A phenylalanine at the end of a helix near the target's C terminus offers its ring to several side chains of the starting binder at once. The target is a putative septum-promoting GTP-binding protein from fungi, and the binder is a 72-residue minibinder. The structures here are all models, so every effect on binding is a prediction rather than a measurement.

The target sequence is MEKSIIIRNTEIIFSIWDLGGQKEFVSMLPLVCNEAVALLFTFDLTRKATLNNIKEWYRQARGMNKHAVPLLIGTKYDEFVRFSEKDQEEVTKQARKYARAMRAPLIFCSTAESINIQKIYKIVFAKAFDLECSIPEITETGAPILEYKYC

The starting binder is MKALFAILGAFYAFYDGKLVEDPQKVFNLAEKILKEYFPGYSEETIRKRIREALKKVFESMGLDLDKYIKKN

That ring is target Phe129, with Phe125 one helical turn away. The binder rests its first helix and the following loop against this stretch, reaches Phe129 with its second helix as well, and lays its first strand by target Val37 and Leu40. All mutations are in the binder, and each mutant is made from and compared with the running best, initially the starting design.

We begin with Ile50Phe, in the second helix, where the isoleucine leans on target Phe129. The mutation is predicted to weaken binding, and the complex cannot be placed reliably. Perhaps a rigid ring is too bulky for a spot that neighboring side chains already share.

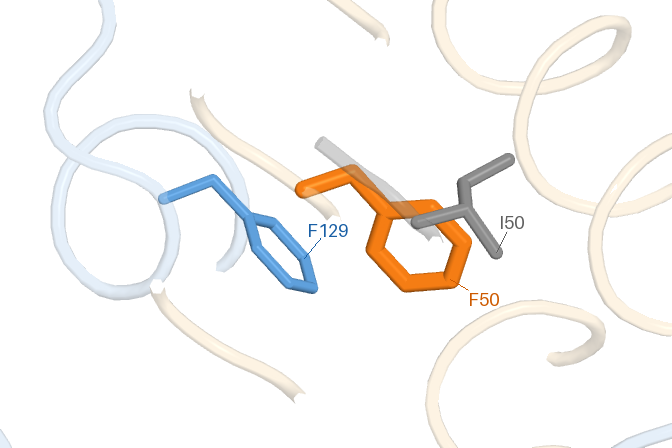
Ile50Phe beside target Phe129, with the old side chain in gray, the new one in orange and the target in blue. These views use one predicted model apiece and draw its polar contacts as dashes; the text goes by what most predictions agree on, which may be fewer bonds.

Tyr37Lys changes a first-helix residue that hydrogen-bonds to target Gln118 and lies against Tyr121, Lys122 and Phe125. Predicted affinity decreases, with no dependable pose to inspect. Lysine probably covers this surface poorly, and it would bring a positive charge close to target Lys122.

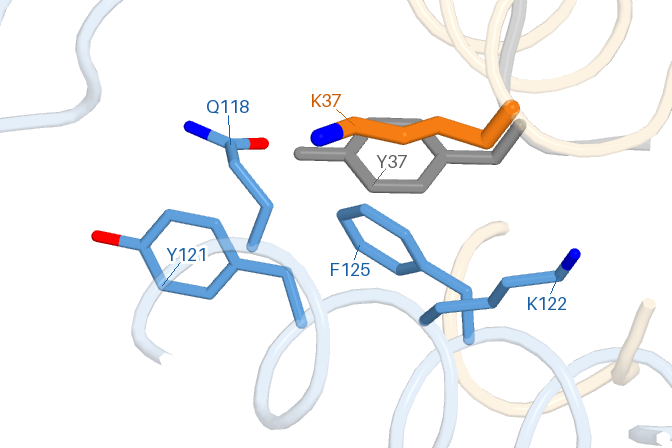
Tyr37Lys laid onto the earlier pose, with target Gln118, Tyr121, Lys122 and Phe125.

Next door, Phe38Lys replaces a loop residue nestled among target Lys122, Phe125, Ala126 and Leu131. This is computed to be unfavorable, and the binder's position becomes uncertain. A charged tip is likely a poor match for such a largely nonpolar hollow.

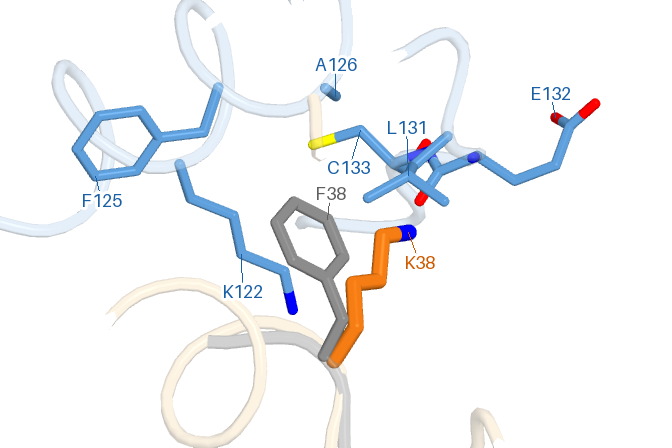
Phe38Lys on the earlier pose, near target Lys122, Phe125, Ala126 and Leu131.

Phe5Leu + Phe11Leu + Arg49Gly alters three contacts: Phe5 with target Leu40, Phe11 with target Phe129, and the salt bridge and hydrogen bond from Arg49 to target Asp130. The combination is predicted to weaken binding and gives no trustworthy pose. Losing two rings, losing the charge pair or loosening a helix with glycine could each be responsible.

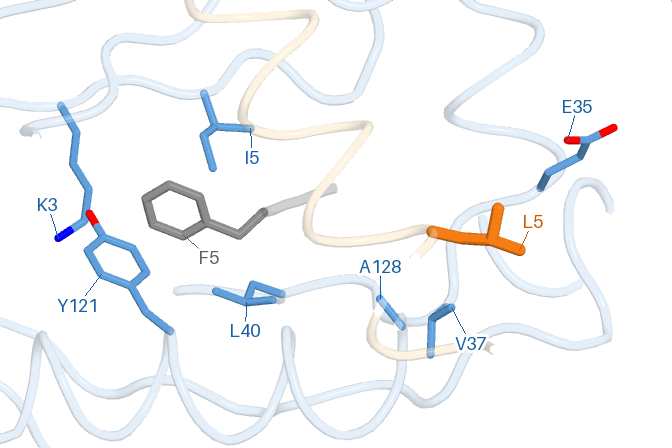
Phe5Leu on the earlier pose, with target residues including Val37, Leu40 and Tyr121.

Phe38Met puts a flexible, nonpolar chain where the ring meets target Phe125, Ala126 and Leu131. Predicted affinity decreases, and the model settles on no clear arrangement. Hydrophobicity alone seems insufficient here, which suggests that the flat shape of the ring matters.

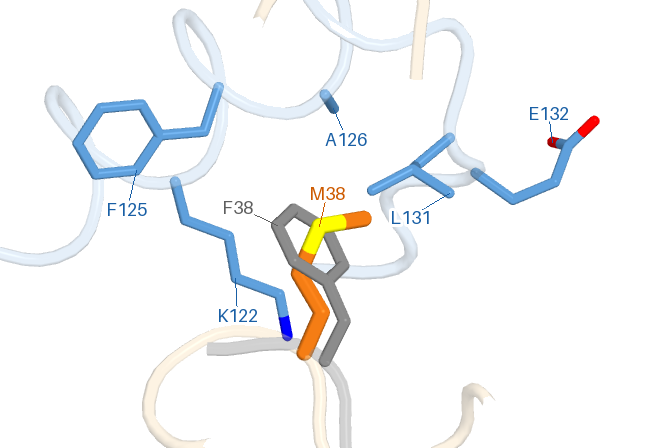
Phe38Met on the earlier pose, with target Lys122, Phe125, Ala126 and Leu131.

Leu4Ala trims a first-strand residue that only grazes target Ile12, Cys33, Leu39 and Leu40. It is predicted to strengthen binding and becomes the running best. The alanine makes only light contacts itself, but the pose shifts, bringing binder Phe11, Val57 and Met61 against target Glu35. The leucine may have kept the strand from seating well.

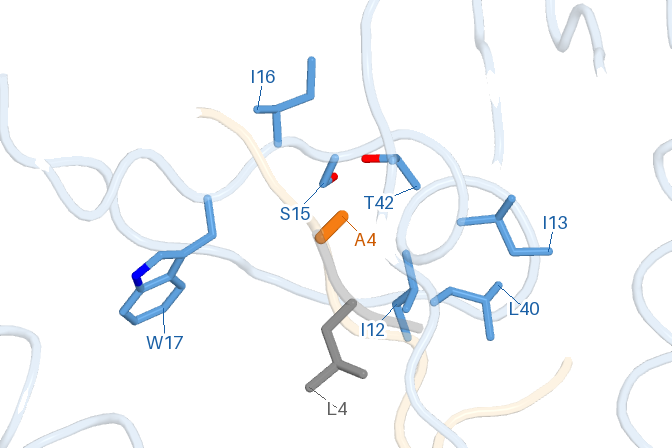
Leu4Ala among target Ile12, Ile13, Leu40 and Thr42.

Phe14Trp enlarges a second-strand residue that has no persistent contact with the target. The change is computed to be unfavorable. The tryptophan finds no partner either, but the binder moves: Arg49 regains its salt bridge to target Asp130, among other gains, while Met1, Leu8 and Phe11 lose target Trp57, Phe125 and Glu35, respectively. The effect looks indirect, and the contacts leave its cause unclear.

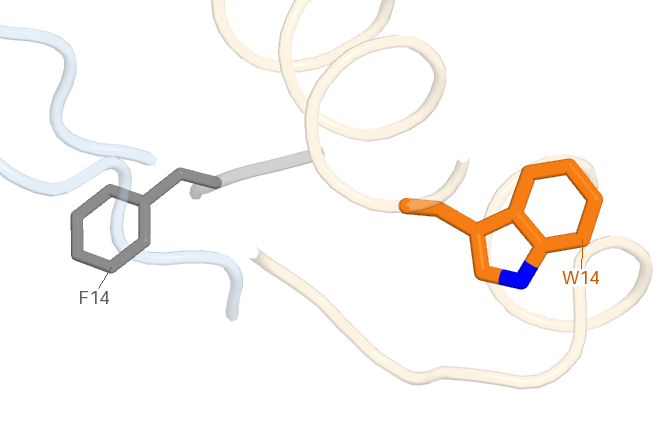
Phe14Trp with the old binder laid onto the new pose, and no target residue near enough to draw.

Phe38Gln swaps the ring beside target Phe125, Ala126 and Leu131 for an amide. Predicted affinity decreases sharply, and no credible pose remains. Glutamine is neutral, but it is presumably too polar and too slender to fill in for the ring.

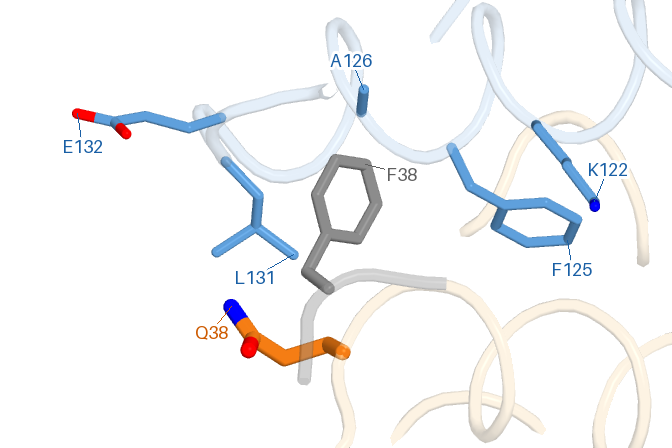
Phe38Gln with target Lys122, Phe125, Ala126 and Leu131.

In Phe11Leu + Arg49Val + Ile50Leu, Phe11 starts out against target Glu35 and Ile50 against target Phe129, while Arg49 lies over target Phe129 and Leu131 and hydrogen-bonds to the Asp130 backbone. The set is predicted to weaken binding greatly, leaving the docking unresolved. Valine cannot match arginine's reach or hydrogen bonding, though the other two mutations may share the blame.

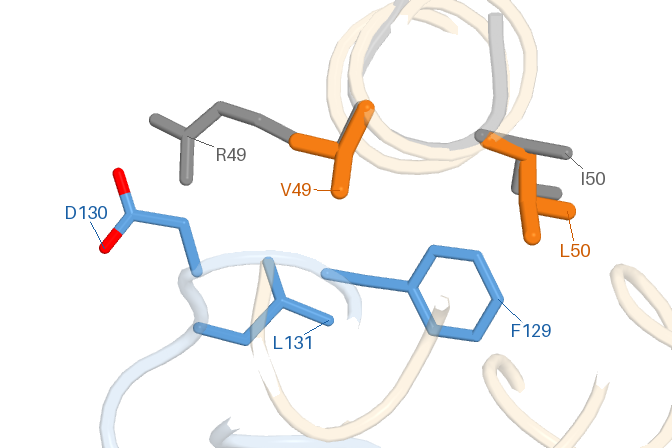
Arg49Val and Ile50Leu on the earlier pose, beside target Phe129, Asp130 and Leu131.

Phe38Pro places proline in the loop position that faces target Lys122, Phe125, Ala126 and Leu131. It is computed to be strongly unfavorable, with no reliable model of the complex. Proline removes the aromatic surface and may also distort the loop.

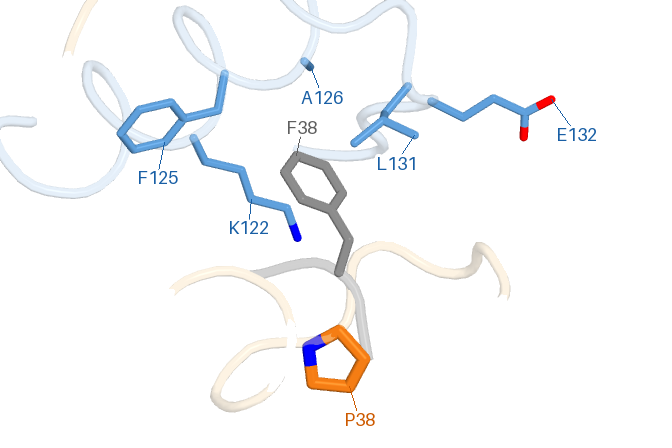
Phe38Pro on the earlier pose, facing target Lys122, Phe125, Ala126 and Leu131.

Ala30Trp puts a large ring system at a first-helix position that makes no lasting target contact. Predicted affinity increases, and Trp30 joins Ala4 in the running best. The indole lies against both target Phe125 and Phe129, probably filling space that alanine left empty. The pose adjusts too, so that binder Ile7 meets target Trp17 and Ala36, while binder Leu8 leaves Phe129.

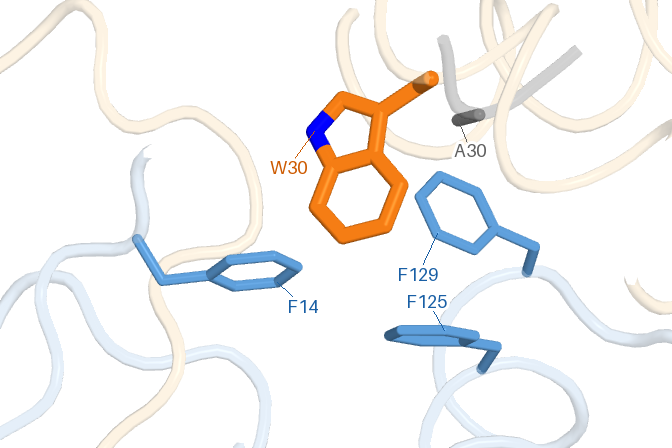
Ala30Trp with target Phe14, Phe125 and Phe129.

Phe5Ile + Tyr15Phe + Trp30Arg comes next. Phe5 now sits among target Leu19, Leu29, Cys33, Leu39 and Phe41, Tyr15 brushes target Leu31 and Glu35, and Trp30 covers the two target phenylalanines. Predicted affinity decreases steeply, and the binder has no well-defined placement. Two aromatic side chains leave nonpolar sites at once, so their costs cannot be separated.

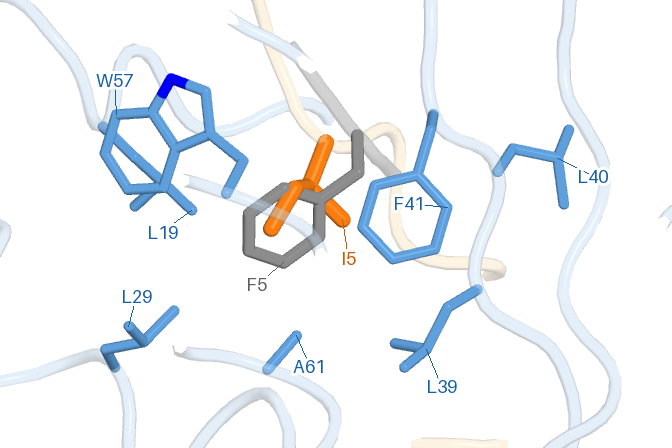
Phe5Ile among target Leu19, Leu29, Leu39 and Phe41.

Tyr15Phe alone removes the hydroxyl from that second-strand residue at the edge of target Leu31 and Glu35. Predicted affinity is essentially unchanged, and the running best keeps its tyrosine. The phenylalanine holds no regular contact, and its neutrality points to positions 5 and 30 as the likelier trouble in the preceding mutant.

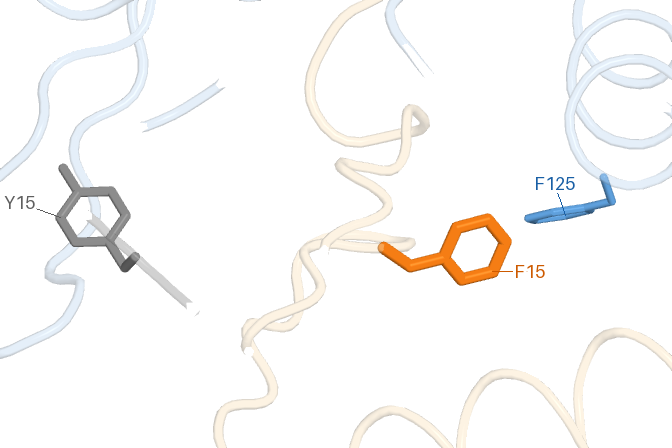
Tyr15Phe with the old binder laid onto the new pose, and target Phe125.

Phe38Lys returns, now alongside Ala4 and Trp30, with the old ring still against target Lys122, Phe125, Ala126 and Leu131. It is predicted to weaken binding severely, and again no convincing pose emerges. The added packing at position 30 apparently cannot stand in for this ring.

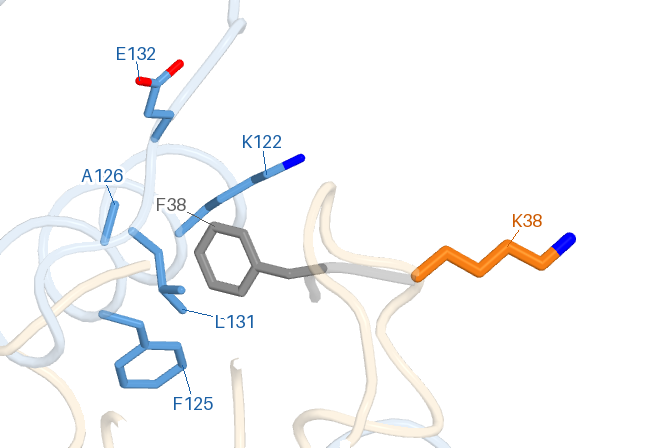
Phe38Lys laid onto the earlier pose, beside target Lys122, Phe125, Ala126 and Leu131.

Ala6Gly + Gly9Asn + Phe38Tyr changes the same loop position and two strand residues. Ala6 touches target Leu40 and pairs with its backbone, while Gly9 only skims target Ser15 and Glu35 through Val37. The combination is computed to be favorable, and all three mutations enter the running best. Gly6 keeps the backbone pairing, Asn9 hydrogen-bonds to target Glu35, and Tyr38 stays on target Ala126 and Leu131 while adding a hydrogen bond to the Lys122 backbone. Elsewhere, binder Lys2 forms a salt bridge with target Asp18, Leu8 returns to Phe129, and Ala10 bonds to the Glu35 backbone. Keeping a ring while adding polar contacts plausibly helps, but no one mutation can take the credit.

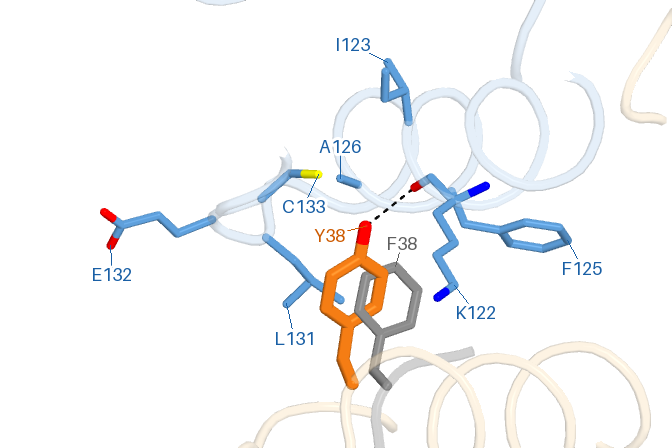
Phe38Tyr with target Lys122, Phe125, Ala126 and Leu131.

Ile7Leu + Asn9Tyr + Phe14Gln involves both strands. Ile7 contacts target Val32, Ala36 and Leu39, Asn9 bonds to target Glu35, and Phe14 lightly touches target Glu11 through Ile13. Predicted affinity decreases substantially. Leu7 keeps its backbone pairing with target Ser15 but loses Ala36, Tyr9 trades Glu35 for Ser15, and Gln14 remains peripheral. Binder Leu8 and Met61 also lose target Phe129 and Glu35, respectively. A poorer fit around Glu35 and Ala36 is a reasonable guess, though no mutation is isolated.

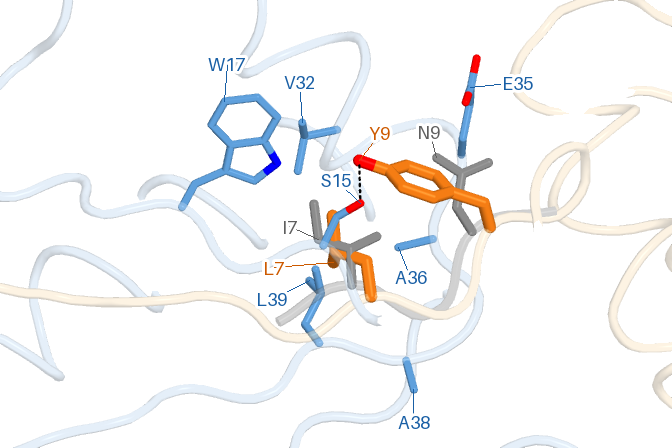
Ile7Leu and Asn9Tyr near target Ser15, Val32, Glu35, Ala36 and Leu39.

In Tyr12Arg + Phe14Ile + Tyr37Phe, the first two residues have only glancing contacts, Tyr12 with target Ser15 and Glu35 and Phe14 with target Glu11 through Ile13. Tyr37 rests on target Tyr121, Lys122 and Phe125. This mutant is computed to be highly unfavorable. Yet Phe37 keeps those partners and adds target Ile7, Ile14 reaches target Glu35, and Arg12 grazes target Glu2. Binder Leu8 loses target Ala38, but the contacts hardly account for so large an effect.

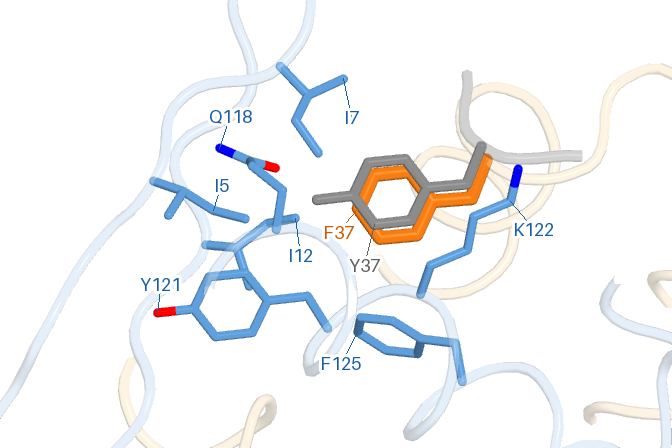
Tyr37Phe with target Ile7, Gln118, Tyr121, Lys122 and Phe125.

Ser60Gln lengthens a second-helix residue that just reaches target Asn34 and His67. Predicted affinity stays about level, so the mutation is not kept. Gln60 does hydrogen-bond to target Asn65 and the backbones of Asn34 and Lys66, and it lies against His67. Such bonds may merely replace those made with water.

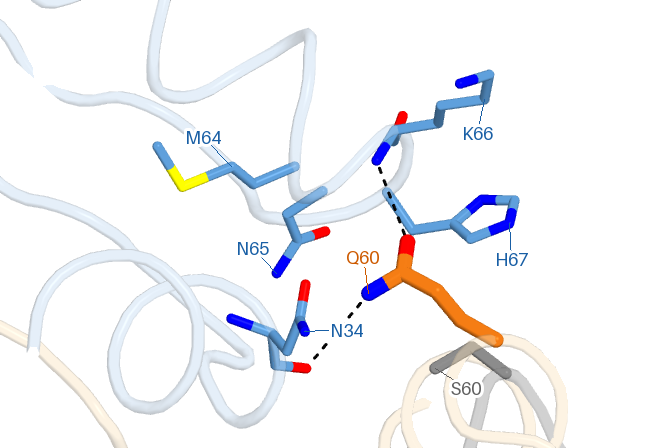
Ser60Gln with target Asn34, Asn65, Lys66 and His67.

Phe11Asp introduces an acid at the loop position that rests on target Glu35. It is predicted to weaken binding. The aspartate still touches Glu35, placing two negative charges together, and binder Lys2 loses its salt bridge to target Asp18. Repulsion is a likely cause, perhaps compounded by the loss of the ring.

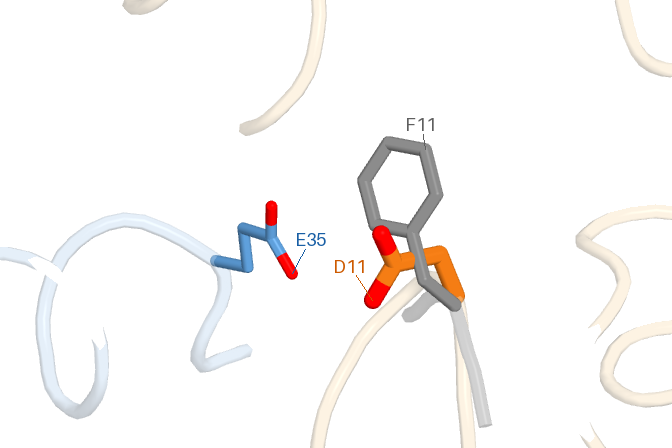
Phe11Asp next to target Glu35.

The best design overall carries Leu4Ala + Ala6Gly + Gly9Asn + Ala30Trp + Phe38Tyr. It is predicted to bind far more strongly than the starting design, and its interface is modeled with confidence.

Its sequence is MKAAFGILNAFYAFYDGKLVEDPQKVFNLWEKILKEYYPGYSEETIRKRIREALKKVFESMGLDLDKYIKKN

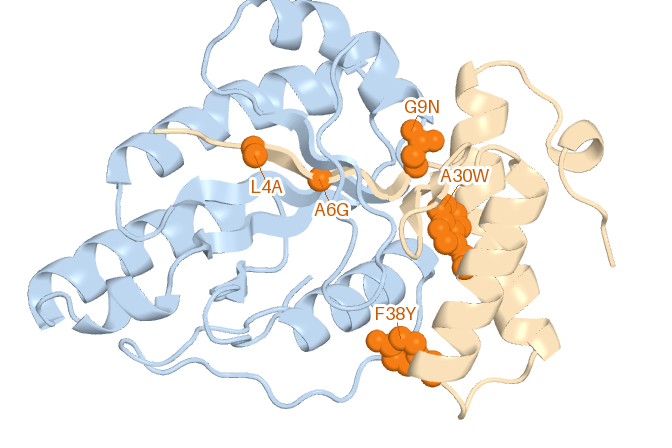
The final complex, with the target in pale blue, the binder in pale orange and the side chains that differ from the start as orange spheres.

The predictions favor a binder that covers the target's Phe125, Phe129 and Leu131 with large side chains. That means tryptophan at binder position 30, tyrosine at 37, and an aromatic ring at 38, where lysine, methionine, glutamine and proline all lower predicted affinity. Ile33, Leu34, Ile50 and Ala53 complete this nonpolar face, with Arg49 reaching the backbone of target Asp130.

They also favor a first strand that pairs its backbone with target strands on both sides, around Ser15 to Leu19 and Val37 to Thr42. The best model has small residues at binder positions 4 and 6, Phe5 and Ile7 against nonpolar target side chains, and Asn9 bonding to target Glu35, although of these only Ala4 was tested alone. The changes to avoid, by these predictions, are a positive charge in place of the ring at 37 or 38, an acid at 11 beside target Glu35, and bulkier rings at 14 or 50. Extra hydrogen bonds from position 60 bring no computed gain.